Scientist: The target is 2-amino-4-hydroxy-6-hydroxymethyldihydropteridine pyrophosphokinase.

Target sequence: MPKAVLALGANQGDPARQLALAGAAIAAHPDIEVLAESSVIVTPPWGKTDQAEFHNAALLIETGLSPLDLLDFCLATEAGIGRVRLEKWGPRVIDIDLIAYDRLEMESERLTLPHPYAHQRDFVLTPLREIAPDIADWLVNRIGTSSA

Starting minibinder: QEERDEEIFRILKRGLRRLIRRFLRLVRYANENGSEEAFPSIDRLARRIEEAYGILMEFRRERRERRHR

A model of the two together, with the target as the first chain:
Amino acid sequence: MPKAVLALGANQGDPARQLALAGAAIAAHPDIEVLAESSVIVTPPWGKTDQAEFHNAALLIETGLSPLDLLDFCLATEAGIGRVRLEKWGPRVIDIDLIAYDRLEMESERLTLPHPYAHQRDFVLTPLREIAPDIADWLVNRIGTSSA
Amino acid sequence: QEERDEEIFRILKRGLRRLIRRFLRLVRYANENGSEEAFPSIDRLARRIEEAYGILMEFRRERRERRHR
Repeated sequence: MPKAVLALGANQGDPARQLALAGAAIAAHPDIEVLAESSVIVTPPWGKTDQAEFHNAALLIETGLSPLDLLDFCLATEAGIGRVRLEKWGPRVIDIDLIAYDRLEMESERLTLPHPYAHQRDFVLTPLREIAPDIADWLVNRIGTSSA
Repeated sequence: QEERDEEIFRILKRGLRRLIRRFLRLVRYANENGSEEAFPSIDRLARRIEEAYGILMEFRRERRERRHR
């Protein structure tokens, strides 16, 4: 069964609840098993001063869903949990990003794997190192470097 | 014990899935009708989901620890 990494992010209202609801929805999917869940970290908004702090976590999952079916599920889950009209809880956005799917490298109109920017985002790498340091190392090392 | 652990895990996961479906359906209803009267029920479901998810993940952690003994 393929293993995948999902990055979760929320920055408004009750972010801890939104992360928990996203994790729960993912874990409830009949074709997904959550193998590990990172601690939640709080990060300042990168390059923006008018946004609240982000709460970030990573999930390591095992799934029989294809990369595109998993992407579709992530998008549907984002839409269902906190995308629109939960104004009583404030404007809420939950981000569920597909970071890696085994060691698959692909690029298409809808999906690039691994995520093209994960290797330079501490809000992805820090929680991922807690639960799957080998995958975090792979993300960084595959890019190559001028400073090795 | 492994067969019983697997059955318990399936029950917990099915229960969680039912709560998630109810939550999403109620959220959709509230959004489509512009109605705030459903918000207390949505909040209650969210708390139940958080509790159910915690139980599922704790059961998973305990099962892994038993397998390592």

All structures and binding outcomes here are computed predictions, not measurements.

Binder I20, on helix 1, rests against target A24 and A25, and binder I42, on helix 2, against target W89. Is the I20F/I42F mutant a better binder than the starting design?

Colleague: No, it is predicted to be poorer. F20 reaches target L21, A25 and I81 but leaves A24, while F42 stays on target W89. A ring may be too bulky against those alanines, though either swap could be responsible.

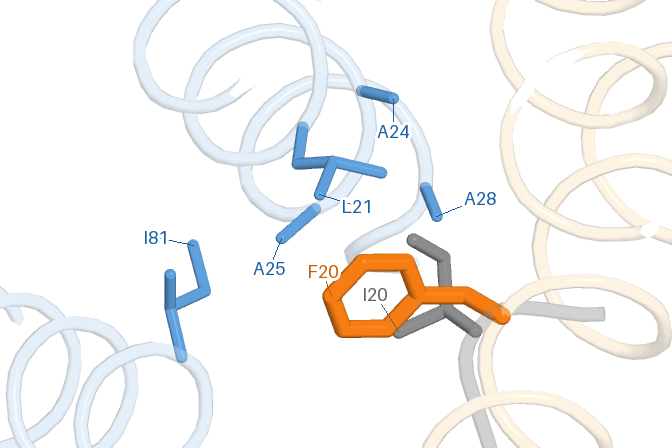
I20F beside target L21, A24, A25 and I81, with the old side chain gray, the new one orange and target residues blue. Throughout, dashed lines are the polar contacts of just the one model drawn; only those that persist from model to model count as bonds in the text.

Scientist: Binder D43 forms a salt bridge with target R17, and I20 covers the target alanines. What is the verdict on I20P/D43Q?

Colleague: Strongly detrimental in the prediction, with no reliable bound arrangement. Proline probably disrupts helix 1, and neutral glutamine cannot keep the salt bridge.

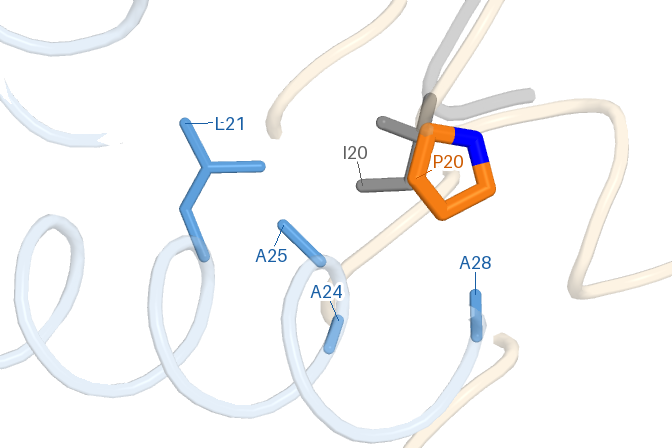
I20P beside target L21, A24, A25 and A28.

Scientist: Consider I20K/E50K, which changes the same isoleucine and another salt bridge partner of target R17. Does it raise, lower or preserve binding?

Colleague: It sharply lowers predicted binding, and the binder's placement becomes uncertain. K20 would likely bury a charge on a nonpolar patch, while K50 could repel target R17.

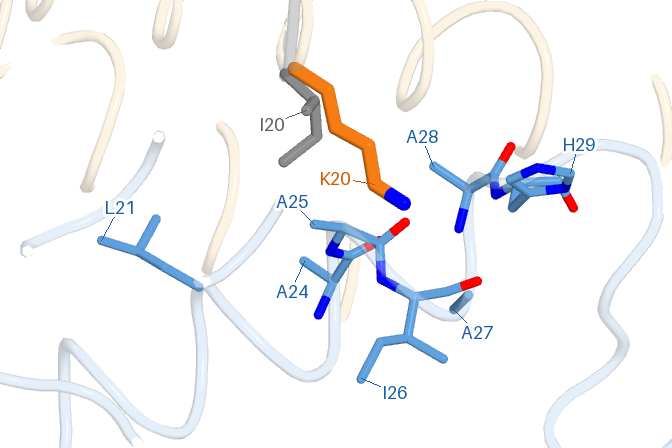
I20K laid onto the earlier design's pose, near target L21, A24, A25 and A28.

Scientist: Binder V27 only grazes target G80, and binder G34, in the loop, has no lasting contact. How would V27M/G34R fare?

Colleague: Likely better, and it becomes the running best. M27 brushes target G80, I81 and R83, and R34 brushes target L86. Binder N31 gains contact with target R83, while binder R17 loses its hydrogen bond to target A28. The longer side chains may extend the interface, but such light contacts explain little.

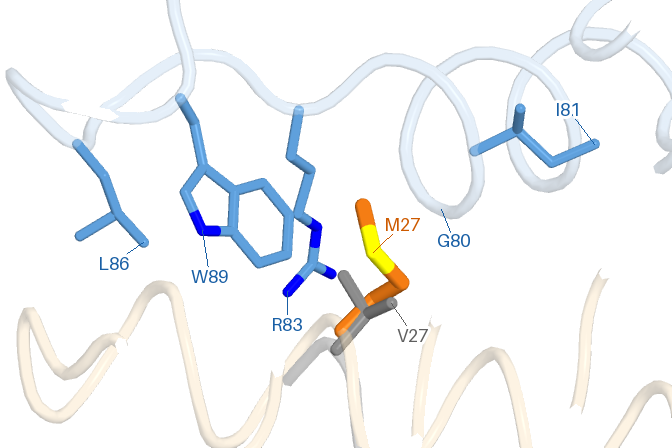
V27M beside target G80, I81 and R83.

Scientist: Binder K13 hydrogen-bonds to the target backbone at A27, H29 and I32 and lies against A28. Binder D43 still pairs with target R17. Does K13M/D43E bind better than the running best?

Colleague: No, its predicted binding is poorer. E43 keeps the salt bridge, but M13 merely skims target A27 and A28, and binder L16, Y53 and M57 lose some packing. I suspect the missing lysine amine, which suits exposed backbone carbonyls at the end of a target helix.

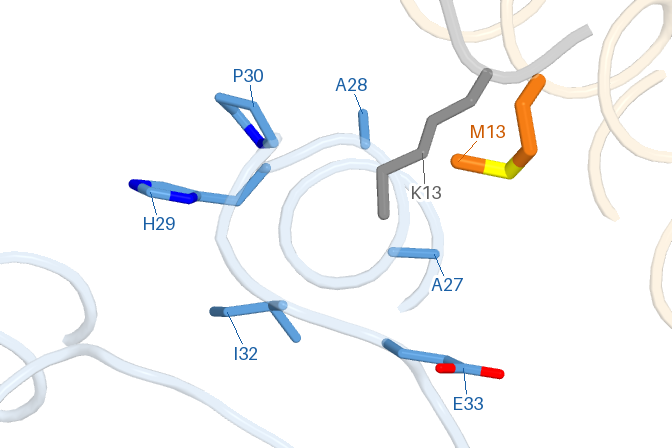
K13M beside target A27, A28, H29 and I32.

Scientist: Binder Y53 lies across target G23, A24, A27 and E37, hydrogen-bonding to that glutamate. Binder I20 shares target A24 with it. Your verdict on I20N/Y53Q?

Colleague: Highly detrimental as modelled, leaving no trustworthy pose. Glycine and alanine make a shallow surface that probably needs larger nonpolar partners, and both swaps offer polar amides.

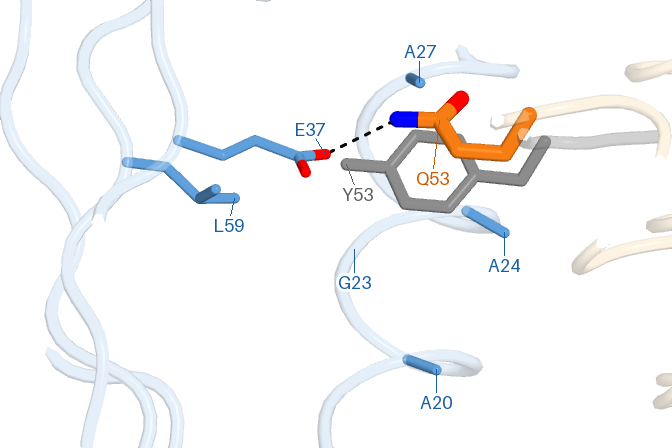
Y53Q beside target G23, A24, A27 and E37.

Scientist: Binder L16 meets target A24 and A28, and binder A46 tucks against target R17 and L21. What does L16F/A46D do to binding?

Colleague: It lowers computed binding greatly, and no dependable complex emerges. Aspartate may put charge too close to target L21, or phenylalanine may crowd the alanines.

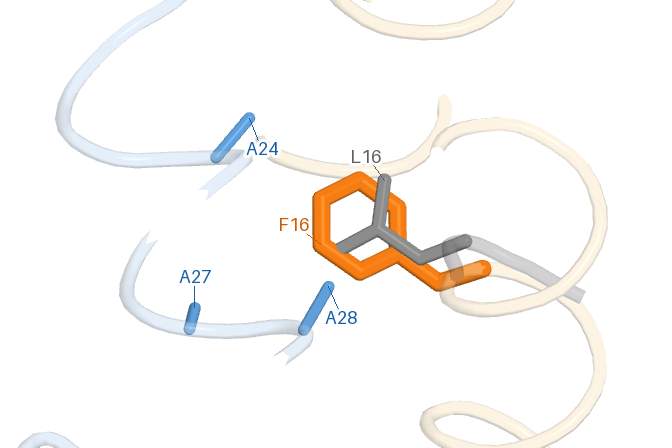
L16F beside target A24, A27 and A28.

Scientist: In the running best, binder L24 sits on target G80, and E50 now only grazes target R17 and A20. Were the binder to carry L24F/E50V, how would it fare?

Colleague: Better, the prediction says, so both swaps carry forward. F24 spreads over target T77, G80 and I81, and V50 settles against target A20. Added nonpolar contact plausibly helps, though neither swap can take the credit alone.

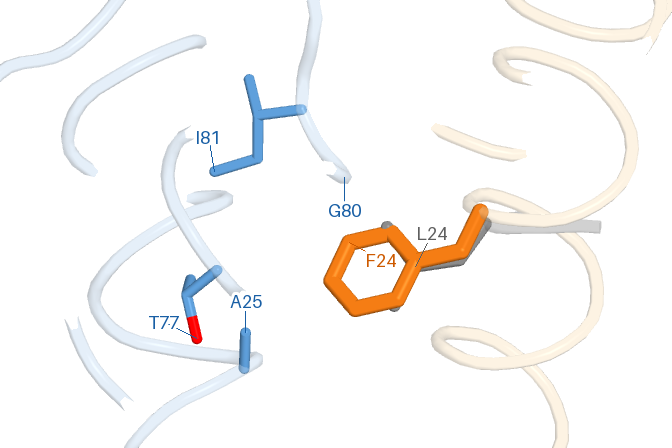
L24F beside target T77, G80 and I81.

Scientist: Binder R28 and N31, on helix 1, have no steady partners in this design. Is R28K/N31D a better binder?

Colleague: No, they are predicted to be on par, so the running best stays. K28 remains free and D31 just reaches target V84, which suggests that both lie outside the main interface.

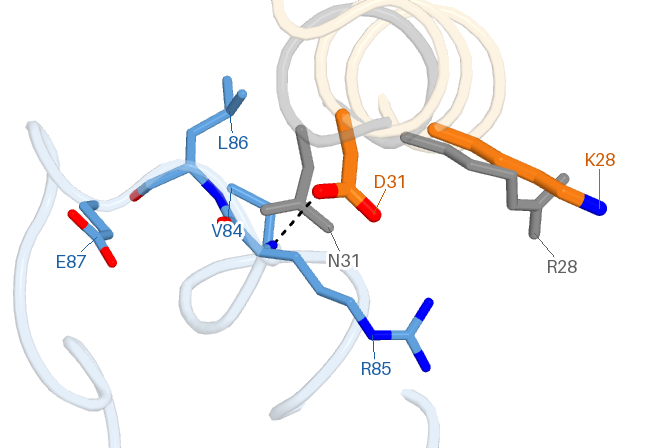
R28K/N31D with target V84, R85, L86 and E87.

Scientist: On helix 2, binder E36 brushes target L86, while binder I55 makes no persistent contact. What is the verdict on E36P/I55Q?

Colleague: Neutral in the prediction, and not kept. P36 still brushes target L86, and Q55 stays clear. Proline is probably tolerated because it sits at the start of the helix, where its missing backbone hydrogen matters less.

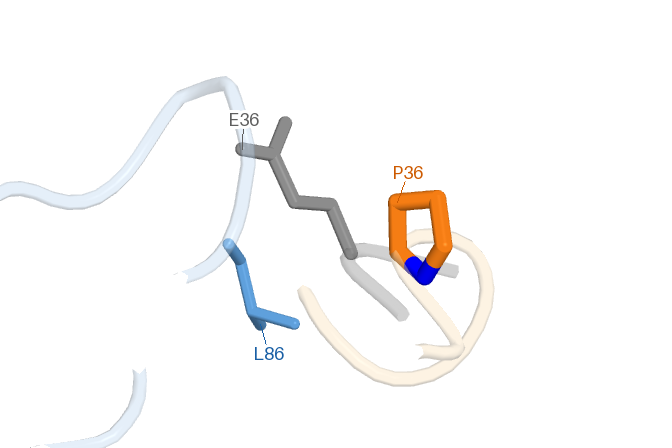
E36P beside target L86.

Scientist: Consider K13H/I20V. The lysine holds the target backbone at A27, H29 and I32, and the isoleucine covers target A24 and A25. Does binding rise, fall or hold?

Colleague: Predicted binding falls. H13 keeps the bond to target A27 and touches A28, but loses H29 and I32. V20 shifts to target A25 and A28. Both replacements may simply lack the reach.

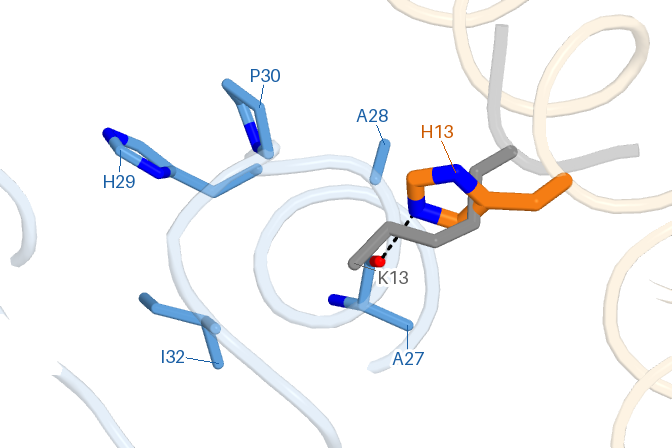
K13H beside target A27, A28, H29 and I32.

Scientist: Binder L56, on helix 2, lightly touches target A27. How would I20V/L56E fare, changing it along with the isoleucine over target A24 and A25?

Colleague: Likely worse than the running best. V20 again trades target A24 for A28, E56 finds no stable partner, and binder R60 exchanges packing against target L35 for E33. The repeated setback points toward valine being too small, although I20V never appears alone.

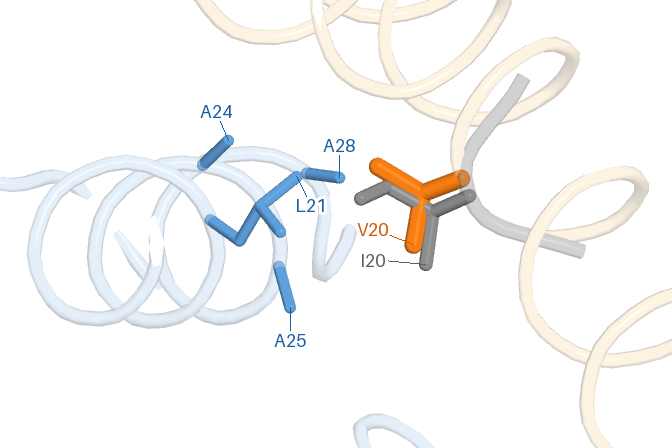
I20V beside target L21, A24, A25 and A28.

Scientist: Binder A30, late in helix 1, has no regular contact, and F39, on helix 2, leans on target L86. Is A30P/F39W the better binder?

Colleague: No, it is modelled as poorer. P30 gains no contact, and W39 moves to target R85. Proline may distort the helix, or the larger ring may fit less well by target L86.

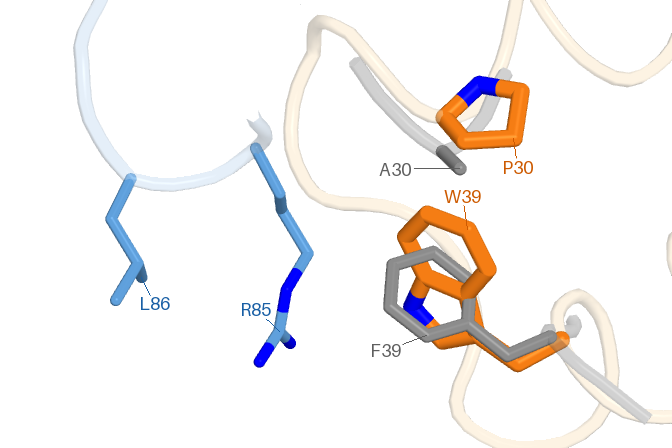
A30P/F39W with target R85 and L86.

Scientist: Binder F24 covers target T77, G80 and I81. Binder R60 forms a salt bridge with target E33, hydrogen-bonds to the target backbone at V34 and L35, and rests on L35. Your verdict on F24L/R60E?

Colleague: Computed as neutral, so F24 and R60 stay. L24 retains only target G80, and E60 sits near the like charge of target E33. Binder R64 picks up a hydrogen bond to the backbone of target L35, which may compensate, but the contacts don't fully explain the tie.

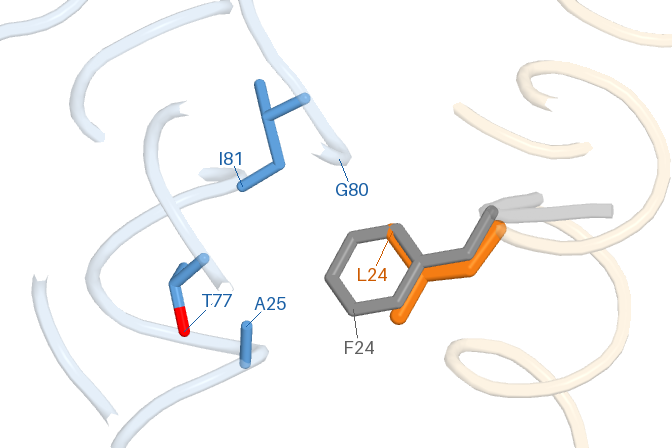
F24L beside target T77, G80 and I81.

Scientist: Take K13S/A30D, replacing the lysine bonded to target A27, H29 and I32, and an alanine with no partner. Does it raise, lower or preserve binding?

Colleague: It lowers predicted binding by a wide margin. S13 loses hold of the target, while D30 gains a salt bridge with target R85. Serine is probably too short to reach the backbone, and aspartate may also weaken helix 1.

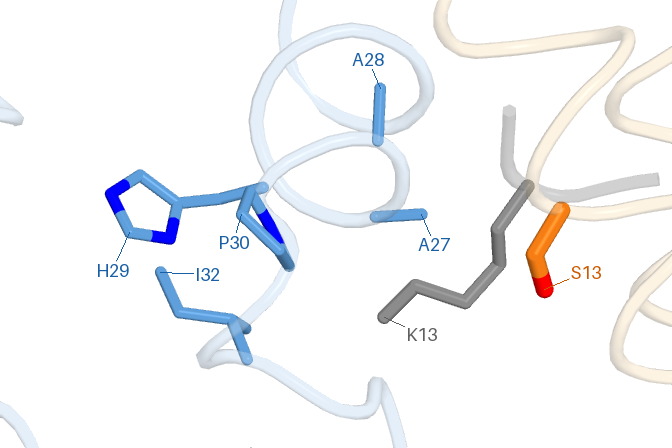
K13S beside target A27, H29 and I32.

Scientist: Binder M27 skims target G80, I81 and R83, while I20 sits on target A24 and A25. How would the I20F/M27F mutant compare?

Colleague: It is expected to do worse. F27 reaches target V84, L86 and W89, and F20 adds target L21, but binder A46 loses its contact with that leucine. The ring at binder position 20 may disturb neighboring packing, so extra contacts need not mean a better fit.

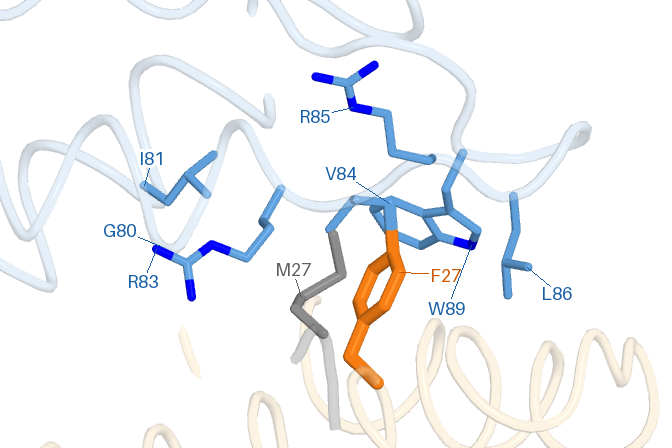
M27F beside target G80, I81, R83, V84, L86 and W89.

Scientist: Neither binder N31 nor F59, on helix 2, engages the target consistently. Does N31S/F59V bind better than the running best?

Colleague: No, the prediction puts them level, and neither swap is kept. S31 meets target R83, and V59 stays free. The binder also gains packing against target I81 and V84 but loses it at P30, so these shifts may be minor or cancel out.

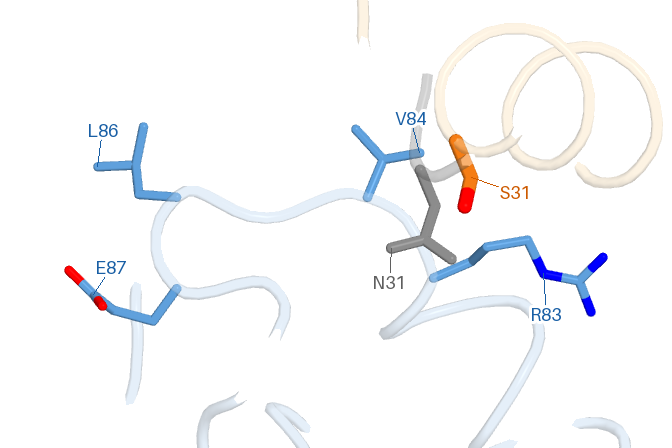
N31S beside target R83, V84, L86 and E87.

Scientist: Binder F23, on helix 1, spans target L21 and I81, and F39 rests on target L86. What is the verdict on F23V/F39D?

Colleague: Detrimental to predicted binding. V23 falls out of contact and D39 only grazes target R85. Binder A46 and V50 also come away from target L21 and A20, respectively. Removing the rings probably loosens nonpolar packing across both helices.

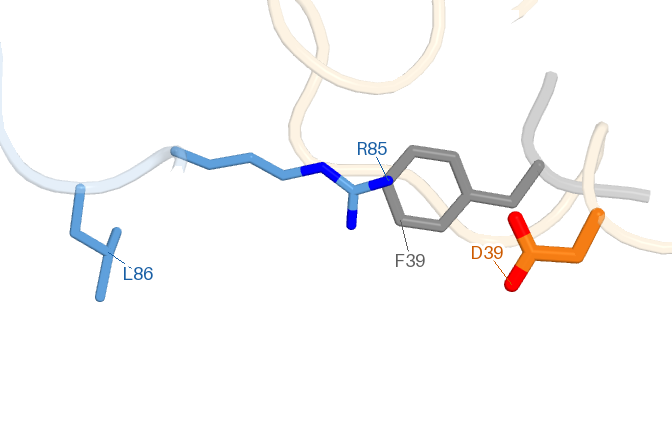
F39D beside target R85 and L86.

Scientist: Which design comes out best overall?

Colleague: The one carrying L24F/V27M/G34R/E50V. It is predicted to bind better than the start, and its interface is modelled with confidence.

Final sequence: QEERDEEIFRILKRGLRRLIRRFFRLMRYANENRSEEAFPSIDRLARRIVEAYGILMEFRRERRERRHR

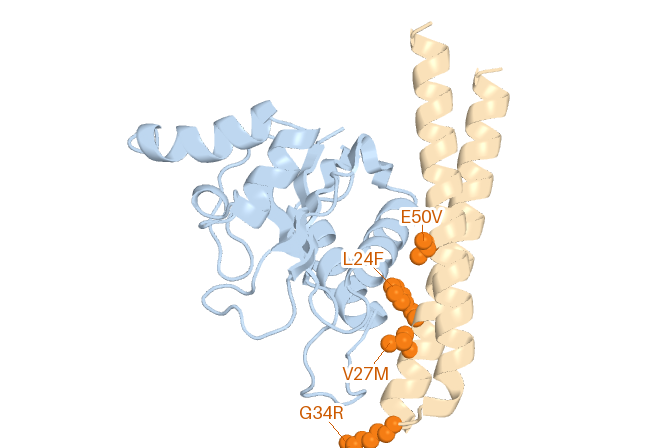
The final complex, with the target pale blue, the binder pale orange and side chains that differ from the start as orange spheres.

Scientist: So what does this target want from a binder?

Colleague: The predictions favor nonpolar cover over the target helix running through A20, L21, A24, A25 and A28. Binder L16, I20, F23, A46, I49 and V50 supply it, along with Y53, which also hydrogen-bonds to target E37. Isoleucine looks best suited to binder position 20, since every mutant with a larger, smaller, polar or helix-breaking residue there does worse. The swaps all come in pairs, though, so preferences at single positions remain inferences.

They also favor lysine at binder position 13, long enough to donate hydrogen bonds to the target backbone, and phenylalanine at 39, against target L86. Binder D43 offers an acid to target R17, and binder M57 a nonpolar partner to target V34. M27 and R34 are favored together in the binder, as are F24 and V50, although F24 and R60 can be jointly replaced without a clear predicted cost.

The predictions argue against proline within helix 1, charged or polar groups facing the nonpolar patch, and bulk added merely to touch more of the target. Binder positions 28, 31, 36, 55 and 59 appear to tolerate the swaps tried, with no clear gain.